A nanobody against a RelE/StbE family toxin from Balneolales

The starting design was a 124-residue nanobody set against a mostly helical face of its target, an addiction module toxin of the RelE/StbE family from Balneolales. All structures and outcomes described here were computed, not measured.

Target sequence: MRIVWSPTSQRKINEIVDYISKDNVNAALALVEEFEKRVQHLKKHPRSGQMVPALNDEMVRQLVVQSNYLIIYEINKDHIDILTIRHARQDKEESEIKPE

Starting nanobody: AVQLQASGGGFVQPGGSLRLSCAASGFTDDSYQMGWFRQAPGKEREFVSYIYDFADLIYYADSVKGRFTISRDNSKNTVYLQMNSLRAEDTATYYCAKGRRGGDFDNPADYPYWGQGTQVTVSS

The predicted pose of the binder on its target:
Amino acid sequence: MRIVWSPTSQRKINEIVDYISKDNVNAALALVEEFEKRVQHLKKHPRSGQMVPALNDEMVRQLVVQSNYLIIYEINKDHIDILTIRHARQDKEESEIKPE
Amino acid sequence: AVQLQASGGGFVQPGGSLRLSCAASGFTDDSYQMGWFRQAPGKEREFVSYIYDFADLIYYADSVKGRFTISRDNSKNTVYLQMNSLRAEDTATYYCAKGRRGGDFDNPADYPYWGQGTQVTVSS
């Protein structure tokens, strides 16, 4: 099953990397490595993330990374779309603003 | 087996340019974290540049910023180092290396795979 990173998800990764790299470049790299690893796991286990609570759709799911980030993805017939990445604190403050 | 082949070194005058290539084979599908290092005679191996193909993350040593450009061909397992405005202090053997997950981008000890070096000599 193929992984497709949306333009939104790519922008979010770059924003996160830029923010963390101001303090610790190697910590930013370690986080991005974890994002890649967790997403690659979806190739064999596409339903391993939990359903997004606000959505009534079994195909839209989320992964929690380092307790601080949510990877939002959608399961399609032949691929998985990585829709966006949210910070847990930002997600709580911006719950009514969604990149859907 | 993982193999790295660096090429493109040579003799050049100050202010000149060279393009180094690092062809890689035998990699798995995990990560494409590649670095360039250099070593001058009597000195320790030092970091030059880094690329992590995932999200196009690129870093440079301060001594080469603005003069060197690292890039990768997405259709090939080849990394390039374009070296412009070369100086005598850039004279060194240049090595490409593949980094491990969880390593530091600028630490040679975190690179388990190394290519053969290619000599770059900058002299008038």
């Amino acid at each position: 099953m193929r992984i497709v990173w949306s333009p939104t998800s790519q922008r979010k990764i770059n924003e996160i990397v830029d923010y963390i790299s101001k303090d610790n470049v190697n910590a930013a790299l370690a986080l991005v490595e974890e994002f890649e690893k967790r997403v690659q796991h979806l190739k064999k286990h596409p339903r391993s993330g939990q359903m997004v609570p606000a959505l009534n759709d079994e195909m839209v799911r989320q992964l929690v990374v380092q307790s601080n980030y949510l990877i939002i993805y959608e399961i399609n017939k032949d691929h998985i779309d990585i829709l966006t990445i949210r910070h847990a604190r930002q997600d709580k403050e911006e719950s009514e603003i969604k990149p859907e | 087996a993982v193999q790295l082949q660096a090429s493109g070194g040579g003799f050049v005058q100050p202010g000149g340019s060279l393009r180094l290539s690092c062809a890689a084979s035998g990699f798995t599908d995990d990560s494409y974290q590649m670095g360039w290092f250099r070593q001058a005679p009597g000195k320790e191996r030092e970091f030059v540049s880094y690329i992590y193909d995932f999200a196009d993350l690129i870093y440079y040593a301060d001594s080469v910023k603005g003069r060197f450009t690292i890039s990768r061909d997405n259709s090939k397992n080849t990394v390039y180092l374009q070296m412009n405005s070369l100086r005598a202090e850039d004279t060194a053997t240049y090595y490409c290396a593949k980094g491990r997950r969880g390593g530091d981008f600028d630490n040679p000890a975190d690179y388990p795979y190394w290519g053969q070096g290619t000599q770059v000599t900058v002299s008038s």

Residues are numbered sequentially along each chain, not by an antibody scheme. The binder's CDR2 supplied most of the nonpolar contact, with Tyr50, Tyr52, Phe54, Leu57 and Tyr59 spread over a patch formed by target Trp5, Ile13, Val17, Val25, Leu29 and Val32. Beside that patch, target Glu33 and Glu36 made an acidic edge, met by binder Gln33 from CDR1, Tyr52 from CDR2, and Arg101 and Gly102 from CDR3. Farther along CDR3, Asp104 and Phe105 gathered around target Asn26. This design served as the first running best.

Trial 1 made the substitution R101L in CDR3. Binder Arg101 had formed a salt bridge with target Glu36 and a hydrogen bond to the backbone of target Glu33. The variant was predicted to bind more weakly and was set aside. It could not be placed reliably on the target, so its contacts were unknown, but a leucine side chain can supply neither interaction and was probably a poor partner for the acidic edge.

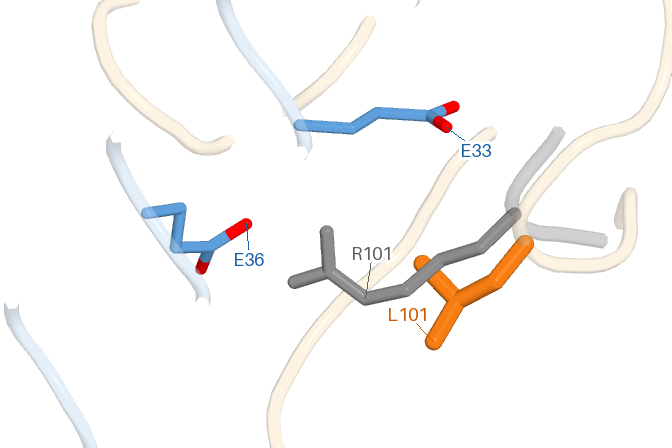
R101L is shown with target Glu33 and Glu36, with the old side chain in gray, the new one in orange and target residues in blue. Only one of the repeated predictions is pictured each time, with dashes for its possible hydrogen bonds; a bond that most other predictions lack is treated as absent in the text.

Trial 2 changed the next binder residue with G102N. The glycine had hydrogen-bonded through its backbone to target Glu33. This substitution was expected to reduce affinity, and the starting design remained the running best. No dependable binding geometry emerged. Asparagine retains the backbone groups, so the likely difficulty was a lack of room for its side chain, or a loop conformation that suited glycine better.

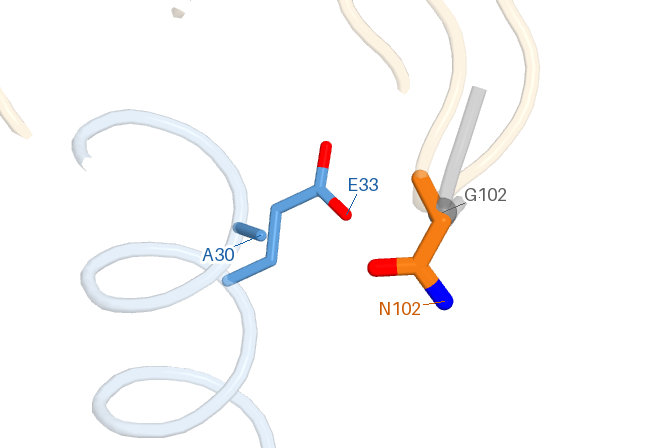
G102N is shown with target Ala30 and Glu33.

Trial 3 introduced F105Y, also in CDR3. Binder Phe105 had rested against target Val25 and Asn26, with a backbone hydrogen bond to the latter. The change was computed to be favorable and entered the running best. Tyrosine kept those contacts and also reached target Leu29, while binder Tyr59 gained a hydrogen bond to target Ser21. The added hydroxyl had no evident hydrogen-bond partner on the target, so the benefit may have come from better seating of the ring and its neighbors.

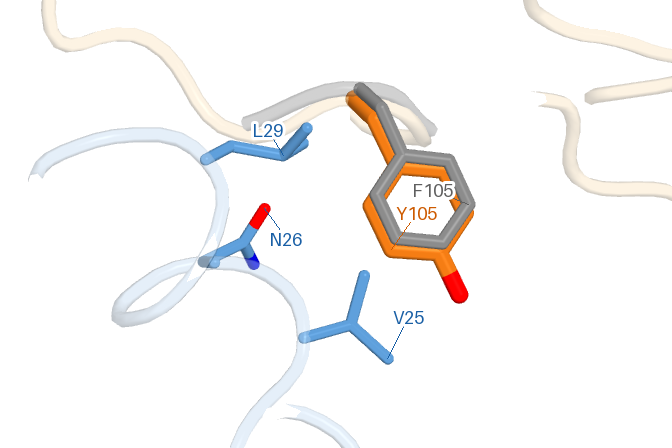
F105Y is shown with target Val25, Asn26 and Leu29.

Trial 4 moved to CDR2 with Y52N. In the running best, binder Tyr52 lay against target Val32 and Glu33 and hydrogen-bonded to target Glu36. Predicted binding was much weaker, and the substitution was dropped. The modelled complex was too uncertain to read in detail. Asparagine can form hydrogen bonds, but it was probably too short to cover the helix surface and reach the glutamate as tyrosine had.

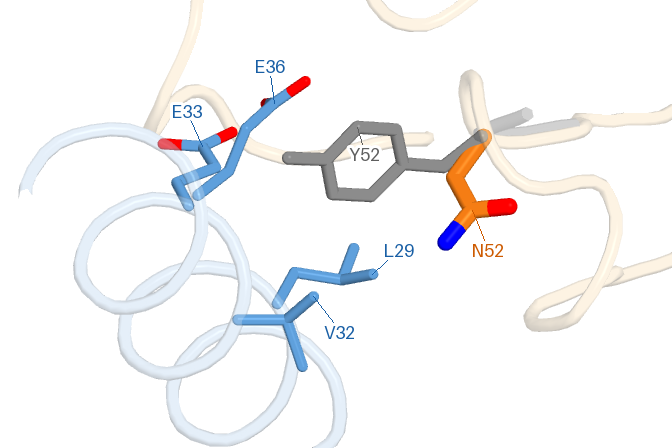
Y52N is shown laid onto the earlier design's pose, with target Leu29, Val32, Glu33 and Glu36.

Trial 5 tested A55L in the same loop, where the binder's alanine had only grazed target Ile13, Asn14 and Val32. The substitution was expected to enhance affinity and was carried forward alongside F105Y. Leucine settled against target Ile13. Its longer nonpolar side chain plausibly filled space that the methyl group had left open, burying more of the hydrophobic patch.

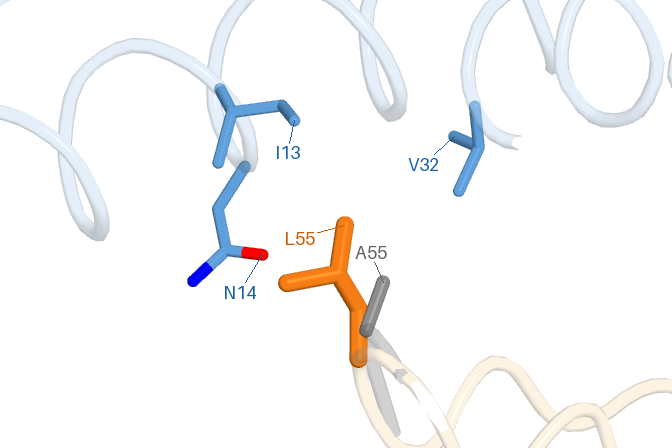
A55L is shown with target Ile13, Asn14 and Val32.

Trial 6 added a hydroxyl to the neighboring ring with F54Y. Binder Phe54 had nestled against target Trp5, Val32 and Glu36. The change was computed to be strongly unfavorable, and phenylalanine stayed. With no trustworthy placement for the variant, the reason could only be inferred: the hydroxyl may have been crowded, or buried without a partner. The same chemical change had helped at binder position 105, so the surroundings of each ring seemed to decide its effect.

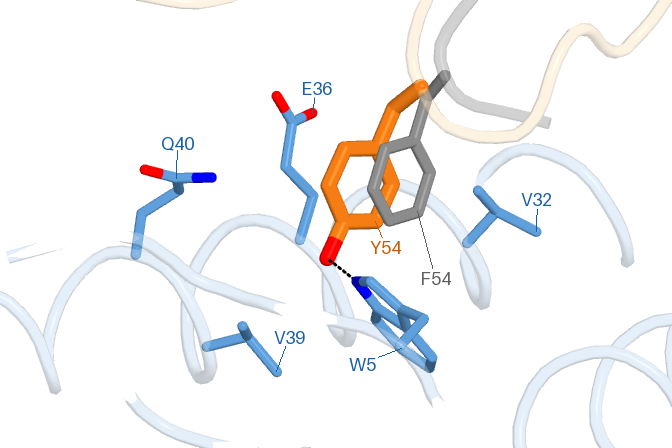
F54Y is shown with target Trp5, Val32, Glu36, Val39 and Gln40.

Trial 7 made Y52L, replacing the binder tyrosine that covered target Val32 and Glu33 and hydrogen-bonded to Glu36. This variant was predicted to bind much more weakly and was not kept. Its position on the target was unresolved. Leucine offers nonpolar bulk without a flat ring or a polar tip, which suggested that hydrophobicity alone was insufficient where the nonpolar patch met the glutamates.

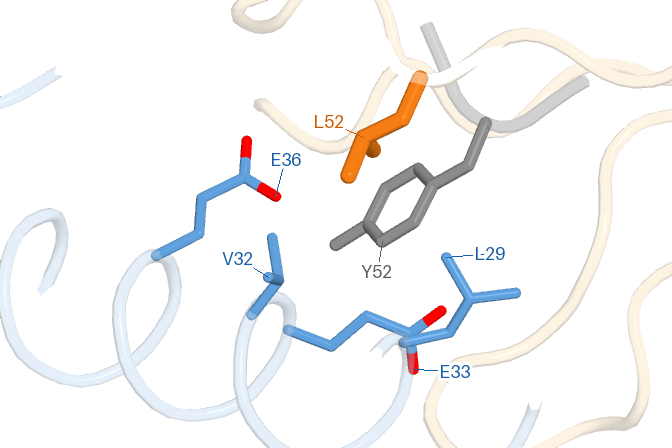
Y52L is shown with target Leu29, Val32, Glu33 and Glu36.

Trial 8 introduced L57E in CDR2, where the binder's leucine had sat among target Val17, Leu29 and Val32. The substitution was expected to reduce affinity sharply, leaving the running best unchanged. No reliable arrangement of the complex was obtained. A carboxylate in this spot would have to shed water with only hydrocarbon side chains to receive it, a likely source of the penalty.

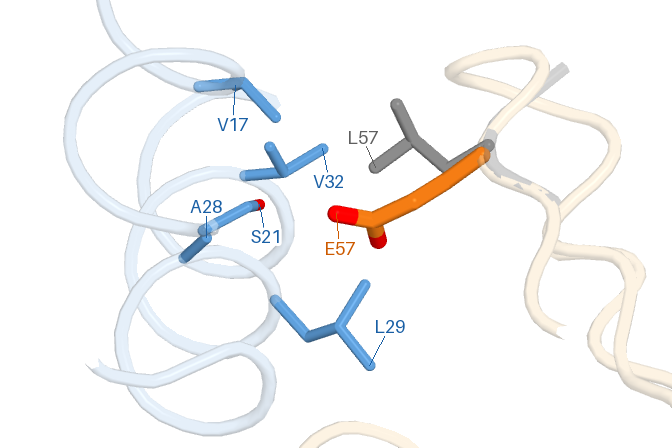
L57E is shown laid onto the earlier design's pose, with target Val17, Ser21, Ala28, Leu29 and Val32.

Trial 9 shortened a CDR1 side chain with Q33N. Binder Gln33 had made a hydrogen bond to target Glu33. The result was computed to be unfavorable, so glutamine was retained. Asparagine only brushed the glutamate, apparently because the same amide, one methylene shorter, could no longer span the gap. Target Leu29 also lost contact with binder Tyr59 and Tyr105 while gaining it with Tyr52, and binder Asp53 came close to the like charge of target Glu36.

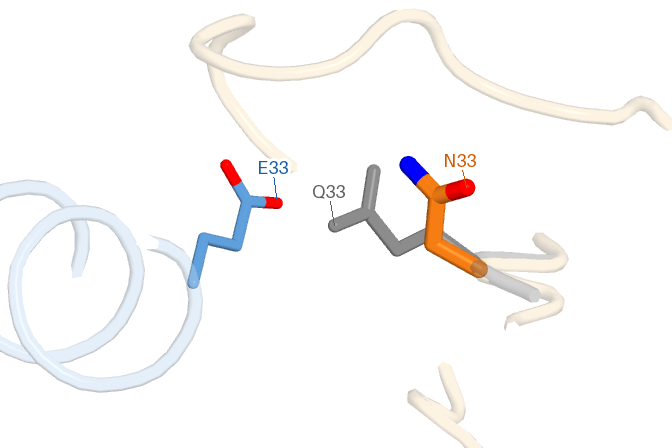
Q33N in the binder is shown with target Glu33.

Trial 10 made G102K, at the CDR3 glycine whose backbone hydrogen-bonded to target Glu33. Much weaker binding was predicted, and the variant was discarded. It had no well-defined position on the target. Although lysine could in principle pair with the glutamate, both a neutral and a positive side chain had now fared worse here, pointing to a need for glycine's small size or backbone freedom.

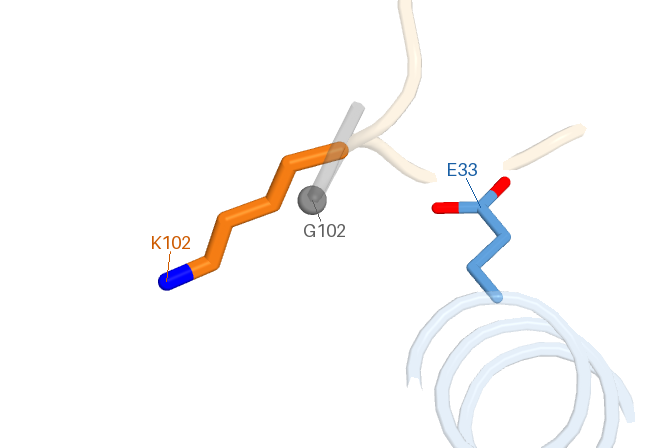
G102K is shown with target Glu33.

Trial 11 tested S31Q in CDR1. In the running best, binder Ser31 hydrogen-bonded to target Glu36. The substitution was expected to reduce affinity and was not adopted. Glutamine made only glancing contact with target Glu33 and Glu36. Binder Asp30 lost its salt bridge to target Lys43, binder Asp104 lost its hydrogen bond to target Asn26, and target Leu29 exchanged contact with binder Tyr59 for Tyr52. The longer side chain probably could not reproduce serine's close hydrogen bond and shifted the fit elsewhere.

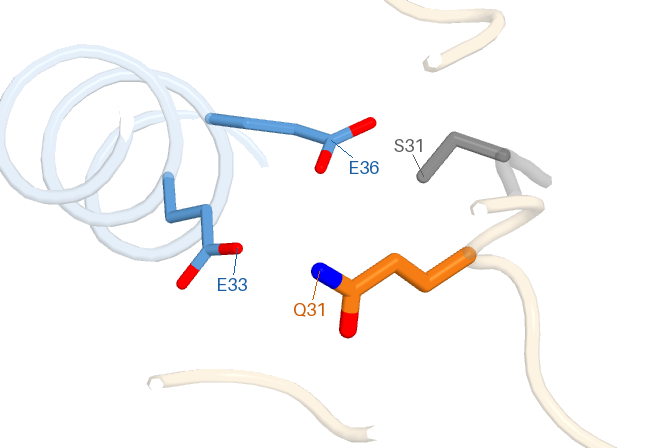
S31Q is shown with target Glu33 and Glu36.

Trial 12 introduced D53T, between binder Tyr52 and Phe54 in CDR2. The aspartate had made no persistent contact with the target. The variant was predicted to bind much more tightly and became the running best, now carrying D53T, A55L and F105Y. Threonine made no lasting contact either, although binder Phe54 gained contact with target Ile13. Direct contacts did not explain so large a gain. Threonine may have adjusted the loop's shape, or removing a negative charge may have eased repulsion from target Glu36, which the aspartate had approached in trial 9.

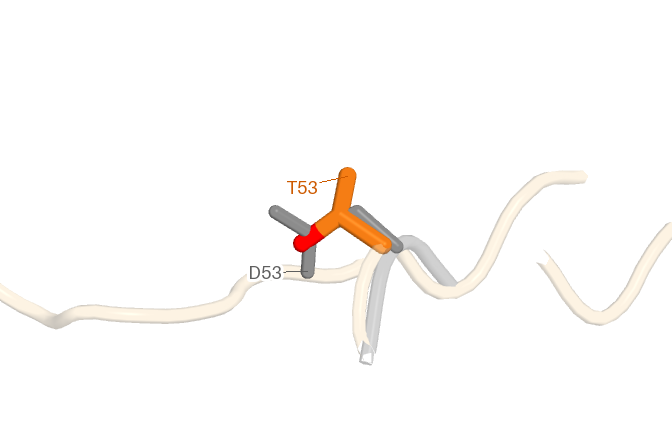
D53T is shown, with no target residue near enough to be drawn.

Trial 13 made Y52V on this new background, where binder Tyr52 still lay across target Val32 and Glu33 and hydrogen-bonded to Glu36. The change was computed to be highly unfavorable, and tyrosine stayed. The variant could not be positioned with any certainty. Short, branched and nonpolar, valine presumably provided neither the reach of the ring nor a partner for the glutamate.

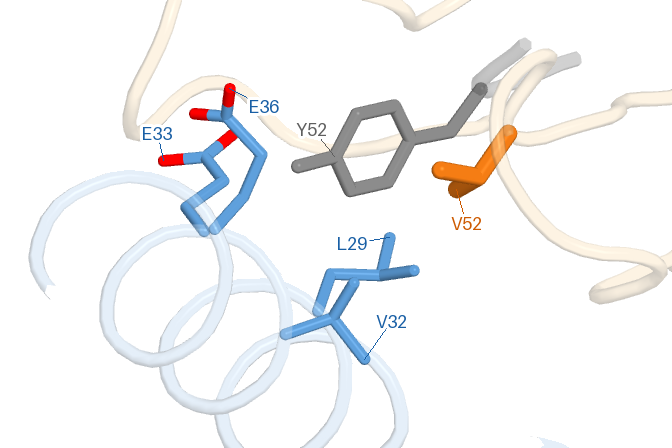
Y52V is shown with target Leu29, Val32, Glu33 and Glu36.

Trial 14 tested Y52K, replacing the same ring over target Val32 and Glu33 and its hydroxyl bonded to Glu36. This variant was predicted to bind more weakly and was not kept, though the setback was smaller than with asparagine, leucine or valine. Lysine maintained contact with target Val32 and formed salt bridges with Glu33 and Glu36, while binder Leu57 regained contact with target Val17. Its long aliphatic stem and charged tip probably reproduced part of tyrosine's dual role, but the salt bridges did not seem to make up for the ring.

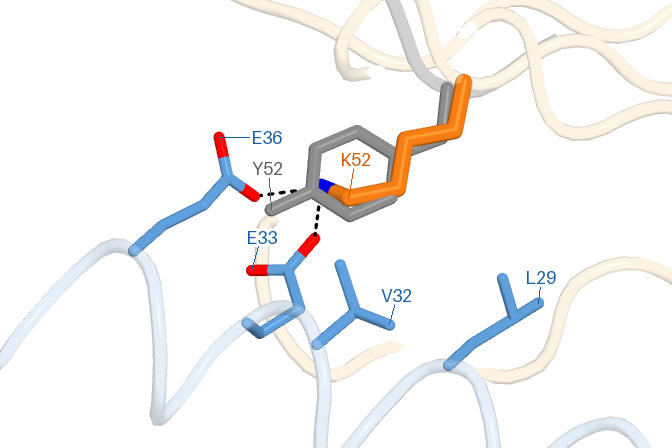
Y52K is shown with target Leu29, Val32, Glu33 and Glu36.

Trial 15 introduced Y105Q in CDR3. Binder Tyr105 had leaned against target Val25, Asn26 and Leu29, with its backbone hydrogen-bonded to Asn26. The substitution was expected to reduce affinity greatly and was dropped. Glutamine preserved the backbone bond and still touched target Val25 and Leu29, but it no longer fitted against Asn26, and binder Phe54 lost contact with target Ile13. Taken with F105Y, this suggested that the site favored a broad aromatic surface over a flexible polar chain.

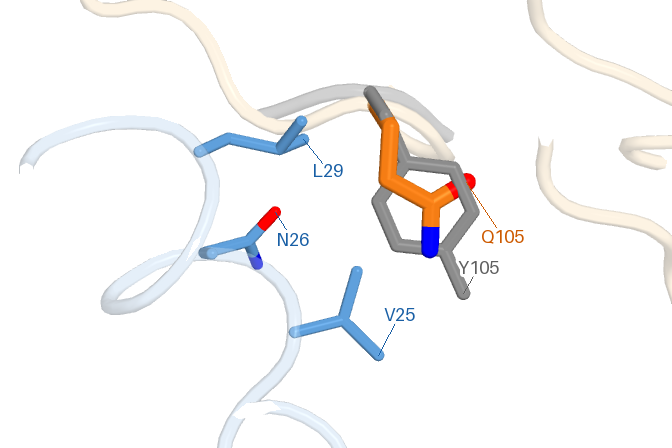
Y105Q is shown with target Val25, Asn26 and Leu29.

Trial 16 made S31Y, replacing the CDR1 serine that hydrogen-bonded to target Glu36. The variant was predicted to bind far more weakly, and the running best stood. Tyrosine lay against target Glu36 and Gln40 without keeping that bond. Binder Asp30 gained a hydrogen bond to target Gln40, binder Phe54 traded target Ile13 for Phe35, and binder Leu55 lost contact with target Gln10. As with glutamine, a larger residue appeared to sacrifice a close polar interaction and disturb other parts of the interface.

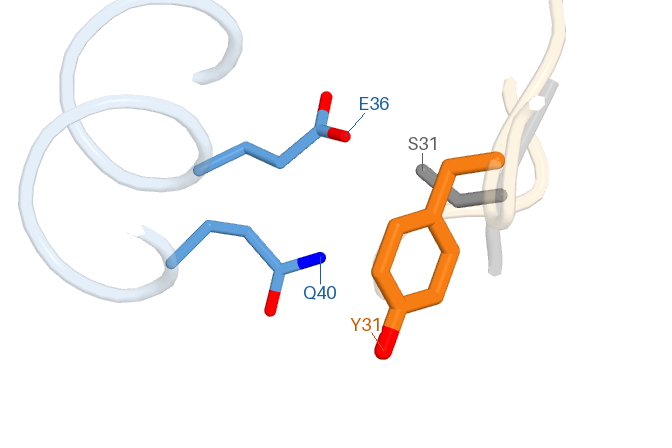
S31Y is shown with target Glu36 and Gln40.

The best design overall was therefore the one from trial 12, combining D53T, A55L and F105Y. It was predicted to bind much more tightly than the starting design, and its interface was modelled with confidence.

Final nanobody: AVQLQASGGGFVQPGGSLRLSCAASGFTDDSYQMGWFRQAPGKEREFVSYIYTFLDLIYYADSVKGRFTISRDNSKNTVYLQMNSLRAEDTATYYCAKGRRGGDYDNPADYPYWGQGTQVTVSS

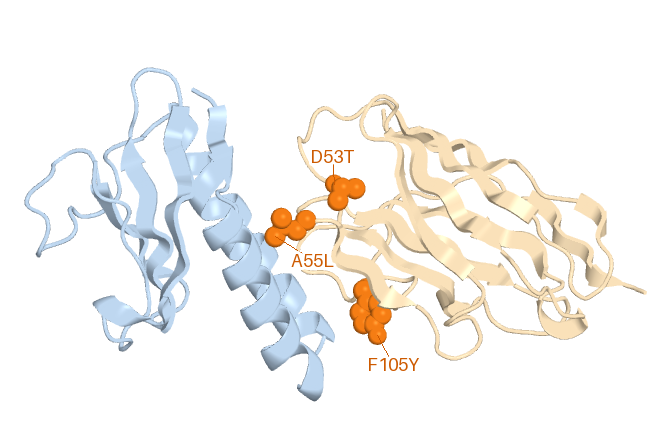
The whole final complex is shown with the target in pale blue, the binder in pale orange and the side chains that differ from the start as orange spheres.

Against this target, the predictions favored close nonpolar coverage of the hydrophobic patch: binder Phe54 against target Trp5, Ile13 and Val32, binder Leu55 against target Gln10 and Ile13, and binder Leu57 against target Leu29 and Val32. Tyrosine was preferred where nonpolar and polar surfaces met, at binder position 52 beside the glutamates and at position 105 around target Asn26. The acidic edge was best served by hydrogen-bond donors of suitable length and a positive charge, supplied by binder Ser31, Gln33 and Arg101, together with the backbone of Gly102. Threonine was strongly preferred to aspartate at binder position 53, despite making no steady contact. Binder Asp30, Tyr50, Tyr59 and Asp104 also contacted the target, but were never varied.

The changes to avoid, by these predictions, were a negative charge at binder position 53 or 57, a hydroxyl on Phe54, added bulk at 31 or 102, a shorter amide at 33, a nonpolar replacement for Arg101, and loss of the aromatic ring at 52 or 105.